The starting design was a helical minibinder of 79 residues, modelled against a CheC-like protein from Planctomycetia, annotated as an inhibitor of MCP methylation.

Target sequence, possibly a single domain of the protein: MISTEDILTITENVFTTMIDSPVELDNDESDLAAHAPITGCVQIAGEWSGAVLVQTTGDFATQAASKMLMLDQAEVCIEDRQDTMAEIANMIGGNIKSLVPGPSTLSLPTVTTGEDFDIRIFGTTVENSVAMTANGQQLKVIVCRGCE

Starting binder sequence: SISPERALPILRLLALAKDDPARQRRYASVFPELFTDEIVEAVRSTPRDTLDRILYGVPDDEPTLEQIQRAIRAILAAR

A model of the two together, with the target as the first chain:
Amino acid sequence: MISTEDILTITENVFTTMIDSPVELDNDESDLAAHAPITGCVQIAGEWSGAVLVQTTGDFATQAASKMLMLDQAEVCIEDRQDTMAEIANMIGGNIKSLVPGPSTLSLPTVTTGEDFDIRIFGTTVENSVAMTANGQQLKVIVCRGCE
Amino acid sequence: SISPERALPILRLLALAKDDPARQRRYASVFPELFTDEIVEAVRSTPRDTLDRILYGVPDDEPTLEQIQRAIRAILAAR
């Protein structure tokens, strides 16, 4: 339903707008996402229900916040990184929402920082998970579908 | 001039920082001519579900300044 190509195209468009960075599939499926400290999540509620998660490294979040907020990287605080990841999840999730059937709403995002724990939204299953790189940094976009 | 593609993310960041006035002011300073103190206060006083409805009515791809200004006026009206 939500294809790898859709996710890649959406992610590339968002990252071109924000940091002028190409995005490529990461066919190595690096395990660095299991250690990714920053995850943004939005929920889609409606005829189609689910969640979109965007996971990446602290270094990417710092780079993105620097560009979005017009700050030197040394001036980026942890809240800036979290807010930037939240907005990236908003933009990617909003574009994915436009692909799902029926009326729906998009939640404001949440951001989780932490180590080695399974980030799953209760009551959903993973529909697709796409590992990518942007500006030399690992990222993953995960689309979850509500199970009922 | 103000790039709508860059301004829309900042408007959404103002909503995310709704409970943190210092961060809101810092974020608003990226486009101070668009995100005045009145608008920052209006975001702070508008319920989250109303902000959600307004902000997700603006397209993520190729937004226009008119659409962003309309969203701002809706927030001011809804506060």

The binder lay against a mostly helical face of the target. From its first helix, E5 touched target T17, P9 and R12 met target E87, and I10 and L13 rested on target M68. Its second helix set R23, R26 and Y27 against an acidic patch formed by target E79, D80 and D83, with binder V30 on the nonpolar target residues L69 and M70. From the fourth helix, D52 and Y56 reached target L108.

All structures and effects on binding described here were computed rather than measured. Each step made one change to the template, meaning the best design up to that point.

The first step, R23A, removed a second-helix arginine that lay against target E79 and formed a salt bridge with target D83. The change was predicted to weaken binding severely, and the binder could no longer be placed with confidence. Alanine has neither the charge nor the reach of arginine, so an anchor on the acidic patch had probably been lost.

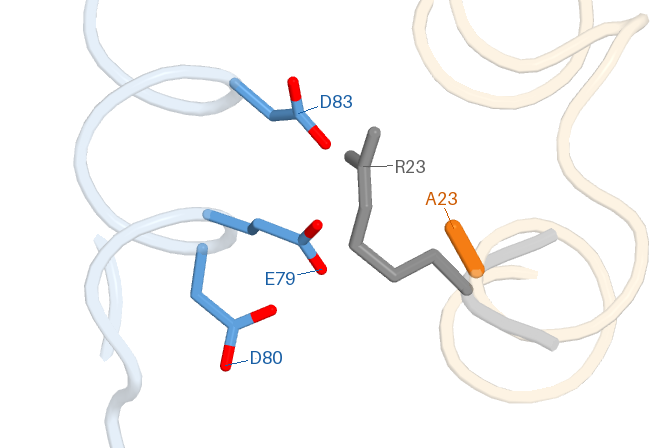
R23A near target E79, D80 and D83, with the old side chain in gray, the new one in orange and target residues in blue. Dashes in these pictures mark polar contacts in a single prediction; the description keeps to bonds found in a majority of the models.

One turn along the helix, R26S replaced the arginine that paired with target D80. Predicted binding fell sharply, and no reliable arrangement of the complex emerged. A short, neutral serine cannot supply a salt bridge, which likely accounted for the loss.

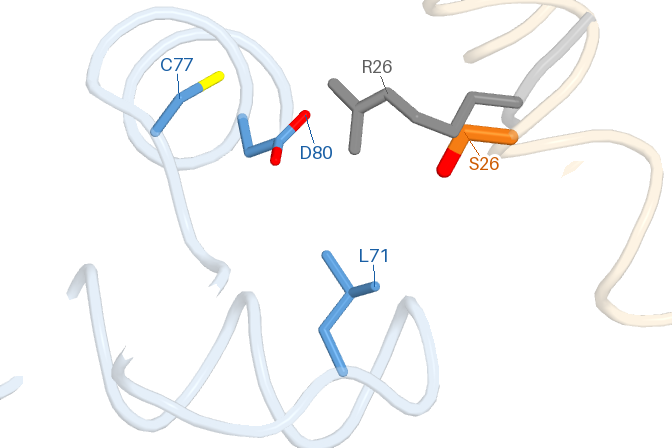
R26S with target L71, C77 and D80.

In the fourth helix, D52S exchanged an aspartate resting on target L108 for serine. This was predicted to leave binding about the same, so the template was kept. Serine touched the same leucine, suggesting that the contact did not need a negative charge.

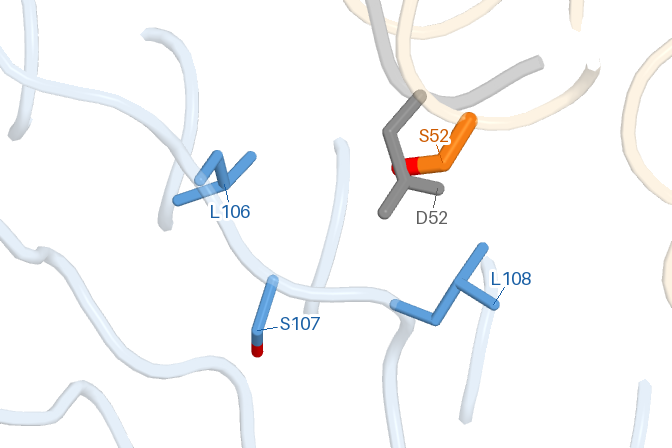
D52S beside target L106, S107 and L108.

R6K altered a first-helix arginine that only grazed target T17, M18 and K67. Predicted binding hardly moved, and the change was not adopted. The lysine brushed target T17 and D20; at this edge of the interface, either positive side chain seemed to serve.

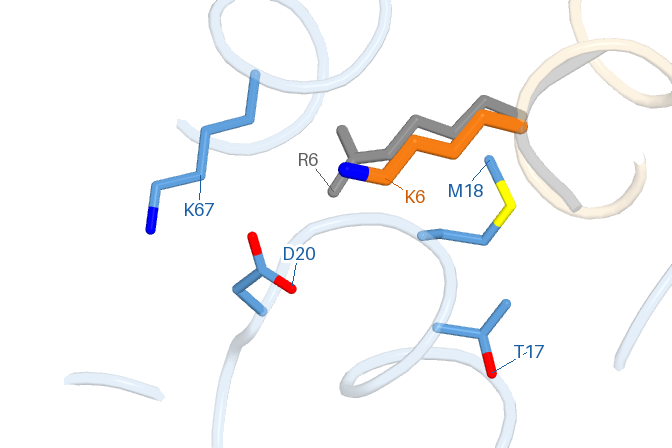
R6K with target T17, M18, D20 and K67.

Y27V replaced a second-helix tyrosine that lay against target L69 and D83 and hydrogen-bonded to target D80 and D83. It was predicted to strengthen binding, and the variant became the template. Valine kept only the contact with target L69, but binder L16 now touched target D83 and binder R23 gained a salt bridge to target D80, while binder E5 left target T17. The benefit may have come from how the neighbours settled around the acidic patch once the aromatic ring was gone.

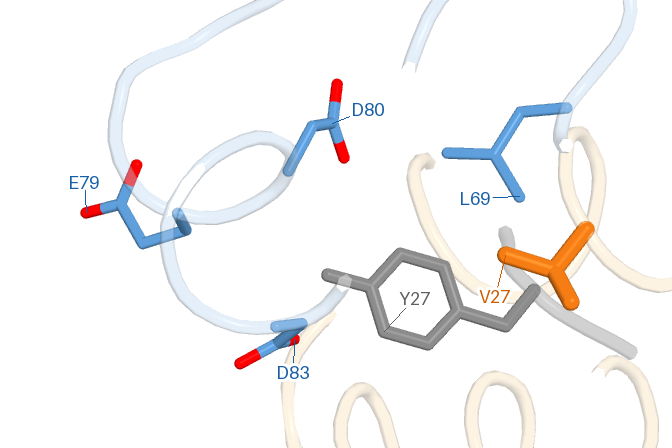
Y27V among target L69, E79, D80 and D83.

The next step, D60S, changed a loop aspartate that hydrogen-bonded to target N90, touched target G94 and sat near the like charge of target E87. The change was predicted to diminish binding greatly. Serine kept the hydrogen bond but lost the glycine contact, while binder L13 and D61 picked up target M68 and N95, respectively. Removing a repulsion would ordinarily help, and the contacts did not clearly explain so large a loss.

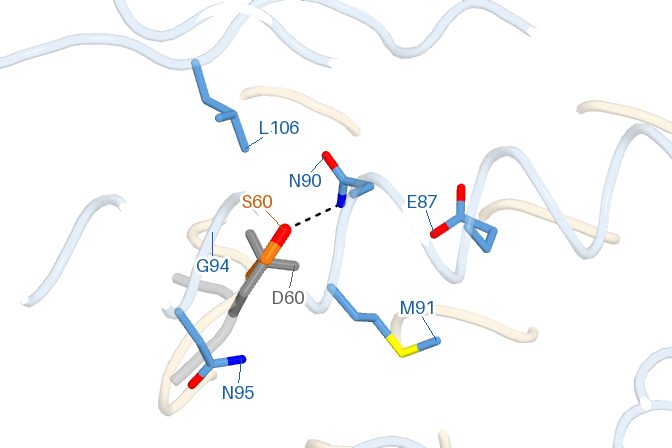
D60S with target E87, N90, M91, G94, N95 and L106.

R23K put lysine in place of the arginine that now lay along target E79 and D80 and bridged to target D80 and D83. Binding was predicted to be much weaker. Lysine retained both salt bridges, but its packing shifted from target E79 to L69. Charge alone was apparently insufficient, perhaps because arginine's flat guanidinium group offers hydrogen-bonding geometry that an amine cannot match.

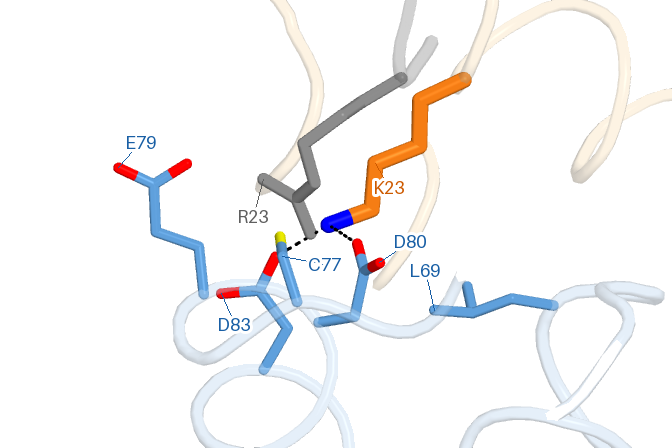
R23K with target L69, C77, E79, D80 and D83.

In the first helix, R12K changed the arginine that leaned on target E87 and formed a salt bridge with it. The prediction was a steep drop in binding. Lysine still touched the glutamate but no longer made the bridge, so this pairing probably depended on the longer reach of arginine.

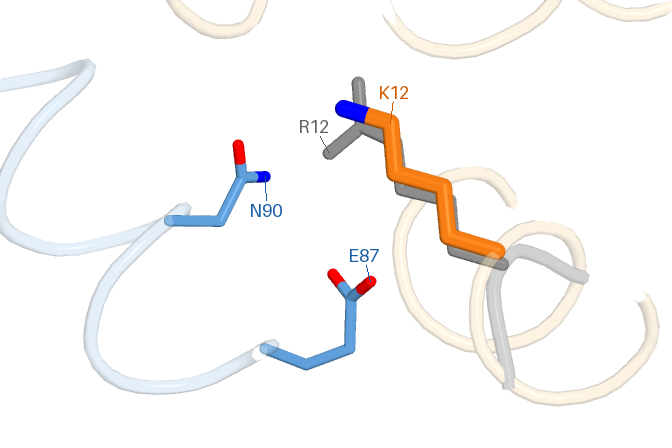
R12K beside target E87 and N90.

V30R introduced a long, charged side chain where a second-helix valine had nestled against target L69 and M70. It was predicted to weaken binding greatly. The arginine left those residues for a salt bridge with target D80, while binder R23 lost its own bridge to that aspartate. Binder P9 and R12 also lost packing against target M91 and E87, respectively. The new ion pair seemed to come at the cost of a hydrophobic contact and the wider fit.

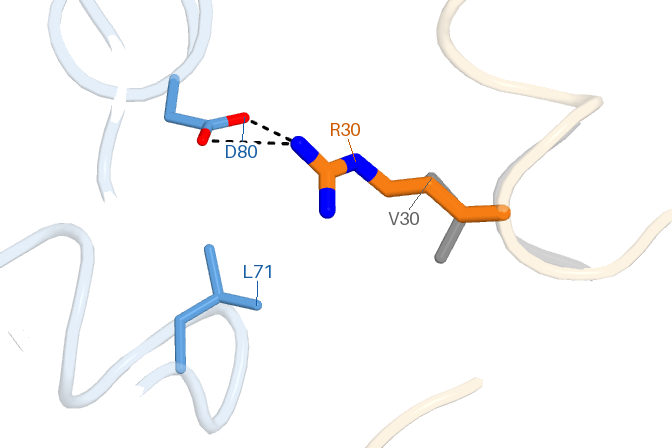
V30R with target L71 and D80, the old binder superimposed on the new pose.

D52L offered target L108 a hydrophobic neighbour in place of the aspartate that touched it. The change was predicted to diminish binding. Leucine made the same contact, and binder Y56 gained a hydrogen bond to target E87, so the contacts gave no obvious cause. Since serine had been tolerated, the position may prefer a small polar residue.

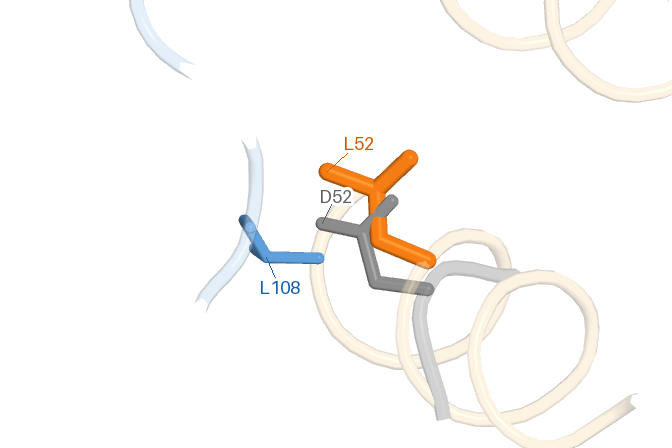
D52L next to target L108.

Q67R changed a fifth-helix glutamine that had no consistent contact with the target. Predicted binding was far weaker, and the binder's placement became uncertain. No direct contact accounted for this, though an effect on the binder's own fold was possible.

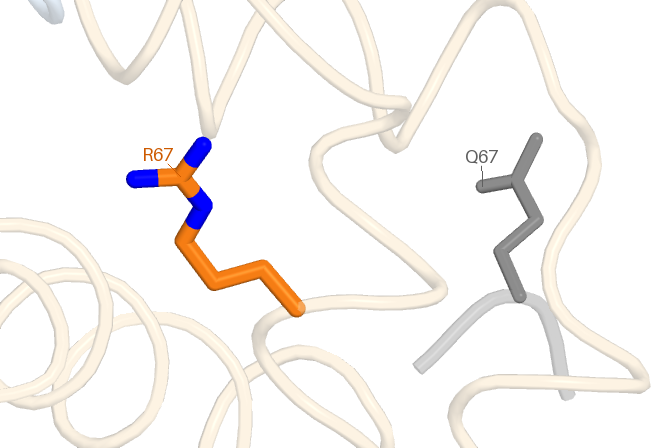
Q67R, with the variant superimposed on the earlier design's pose and no target residue near enough to draw.

V27I added a single carbon to the valine resting on target L69. This was predicted to weaken binding sharply. Isoleucine touched the same leucine, leaving the result unexplained by the contacts, although its branched shape may have fitted less comfortably.

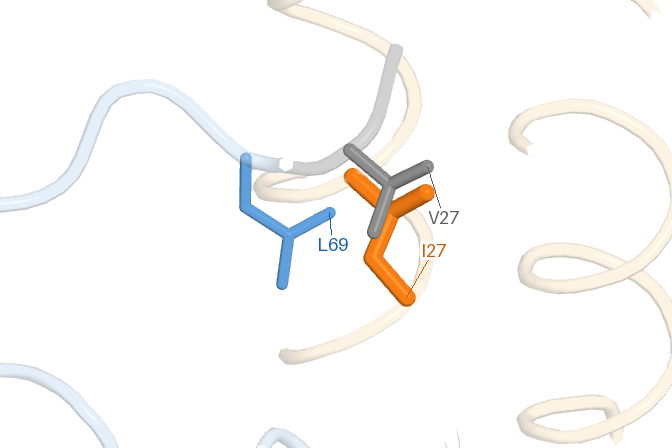
V27I against target L69.

Back in the first helix, L16R replaced a leucine that lay against target D83. The change was predicted to boost binding, and it joined Y27V in the template. Arginine preserved the packing and added a salt bridge to the same aspartate. Elsewhere, binder I10 met target M68 and binder Y56 hydrogen-bonded to target E87. Giving a carboxylate a positive partner in place of a nonpolar one was the likely source of the gain.

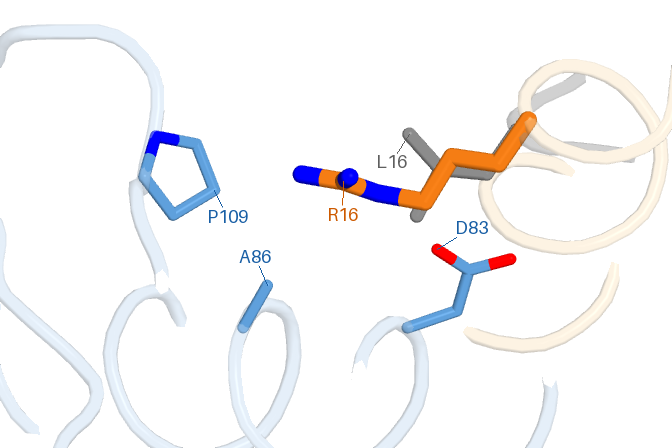
L16R with target D83, A86 and P109.

D60S was then tried on this template, where the loop aspartate still contacted target N90 and G94 but was no longer close to target E87. Predicted binding was essentially unchanged, and the aspartate stayed. Serine held the hydrogen bond to target N90, binder L13 gained target M68, and binder Y56 lost its hydrogen bond to target E87. The same change had been very costly earlier, so its effect apparently depended on the rest of the interface.

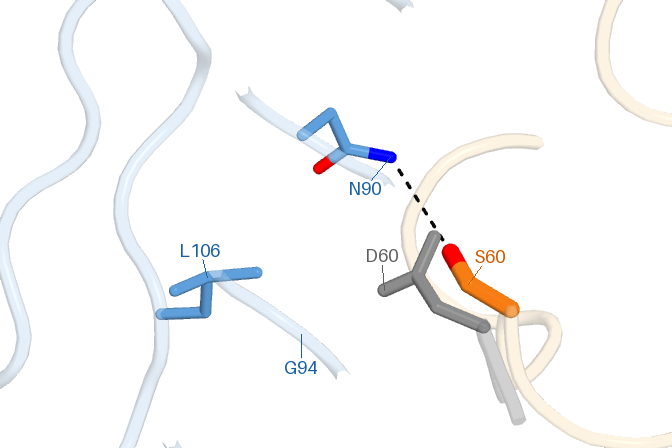
D60S near target N90, G94 and L106.

R23V placed a short, branched residue where arginine spanned target E79, D80 and D83. It was predicted to diminish binding drastically, leaving no dependable model of the complex. With alanine, lysine and valine all faring badly, the site appeared to need both the charge and the shape of arginine.

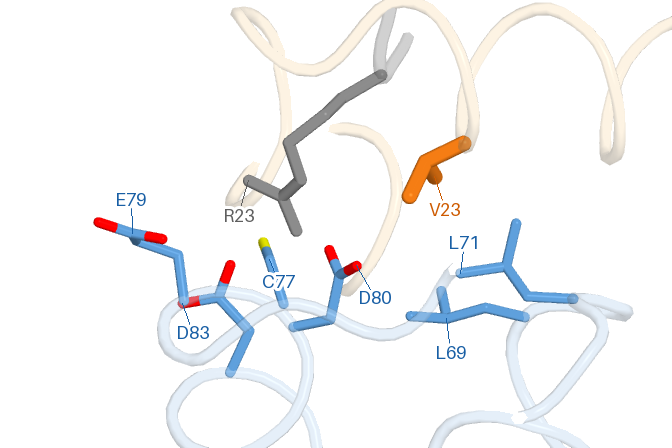
R23V with target L69, L71, C77, E79, D80 and D83.

V30L enlarged the hydrophobic residue sitting on target L69 and M70. A large loss of binding was predicted. Leucine reached both residues, but binder V27 came away from target L69, and binder R23 lost its packing on target E79 and D80. As with arginine at this position, a side chain longer than valine seemed to disturb the seating of the second helix.

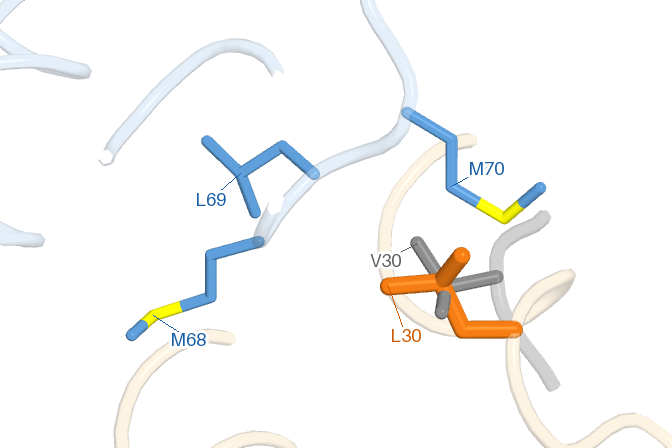
V30L against target M68, L69 and M70.

R6E reversed the charge of the peripheral arginine, which in this template skimmed target T17, M18 and M70. The change was predicted to weaken binding. Glutamate remained in faint contact with target T17 and M18, and binder L13 lost its contact with target L69. Given that lysine had been tolerated, a negative charge may have been unwelcome near this acidic target.

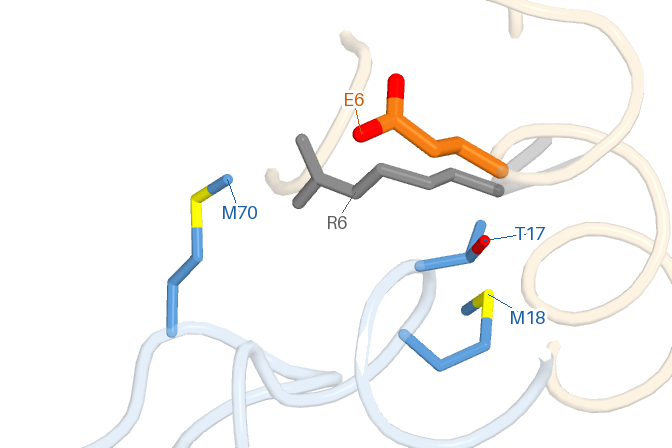
R6E near target T17, M18 and M70.

V27R put arginine in place of the second-helix valine that touched target L69. It was predicted to strengthen binding and was carried into the template. The arginine kept that contact, lay against target D83 and formed salt bridges with target D80 and D83. Binder R26 also paired with target E75, although binder I10, L13 and R23 each gave up some packing. Arginine probably suited this boundary between nonpolar and acidic surfaces because its flexible stem could lie on the leucine while its tip reached the aspartates.

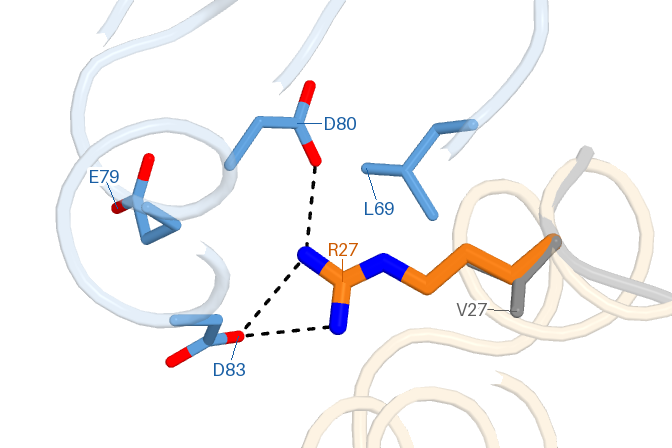
V27R among target L69, E79, D80 and D83.

Y56F removed the hydroxyl from a fourth-helix tyrosine that hydrogen-bonded to target E87 and lay against target E87, N90, L108 and P109. This was predicted to diminish binding, so tyrosine was retained. Phenylalanine lost both the bond and the packing with the glutamate while keeping the other contacts, and binder I10 and L13 gained target M68. The hydroxyl therefore seemed to add something that the ring alone could not.

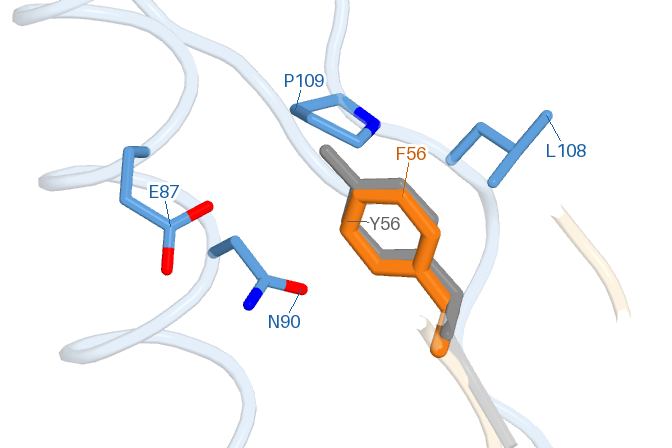
Y56F with target E87, N90, L108 and P109.

The best design overall carried L16R and Y27R, the latter reached by way of valine, and was predicted to bind far more strongly than the starting design, with a confidently modelled interface.

Final binder sequence: SISPERALPILRLLARAKDDPARQRRRASVFPELFTDEIVEAVRSTPRDTLDRILYGVPDDEPTLEQIQRAIRAILAAR

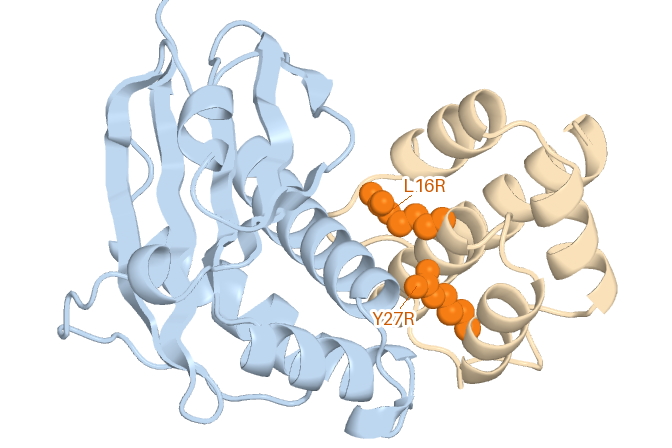
The whole final complex, with the target in pale blue, the binder in pale orange and the side chains changed by L16R and Y27R as orange spheres.

The predictions favored a binder that met this target's acidic residues with arginines. In the final model, binder R12 paired with target E87, R16 with target D83, R23 with target D80, R26 with target E75, and R27 with target D80 and D83. Nonpolar contacts flanked these pairs, with a compact valine preferred at binder position 30, against target L69 and M70, and a tyrosine at position 56, whose ring covered target L108 and P109 while its hydroxyl reached target E87. Binder P9, L13 and D61 also lined the interface, but were never varied. Aspartate or serine served at position 52, and aspartate was the safer choice at position 60.

The predictions argued against lysine at binder positions 12 and 23, short neutral residues at 23 and 26, isoleucine at 27, longer side chains at 30, leucine at 52, phenylalanine at 56 and glutamate at 6. Nor did they reward positive charge everywhere, since arginine was very costly at positions 30 and 67. It was predicted to boost binding where it could keep an existing packing contact and reach a target carboxylate from the same spot.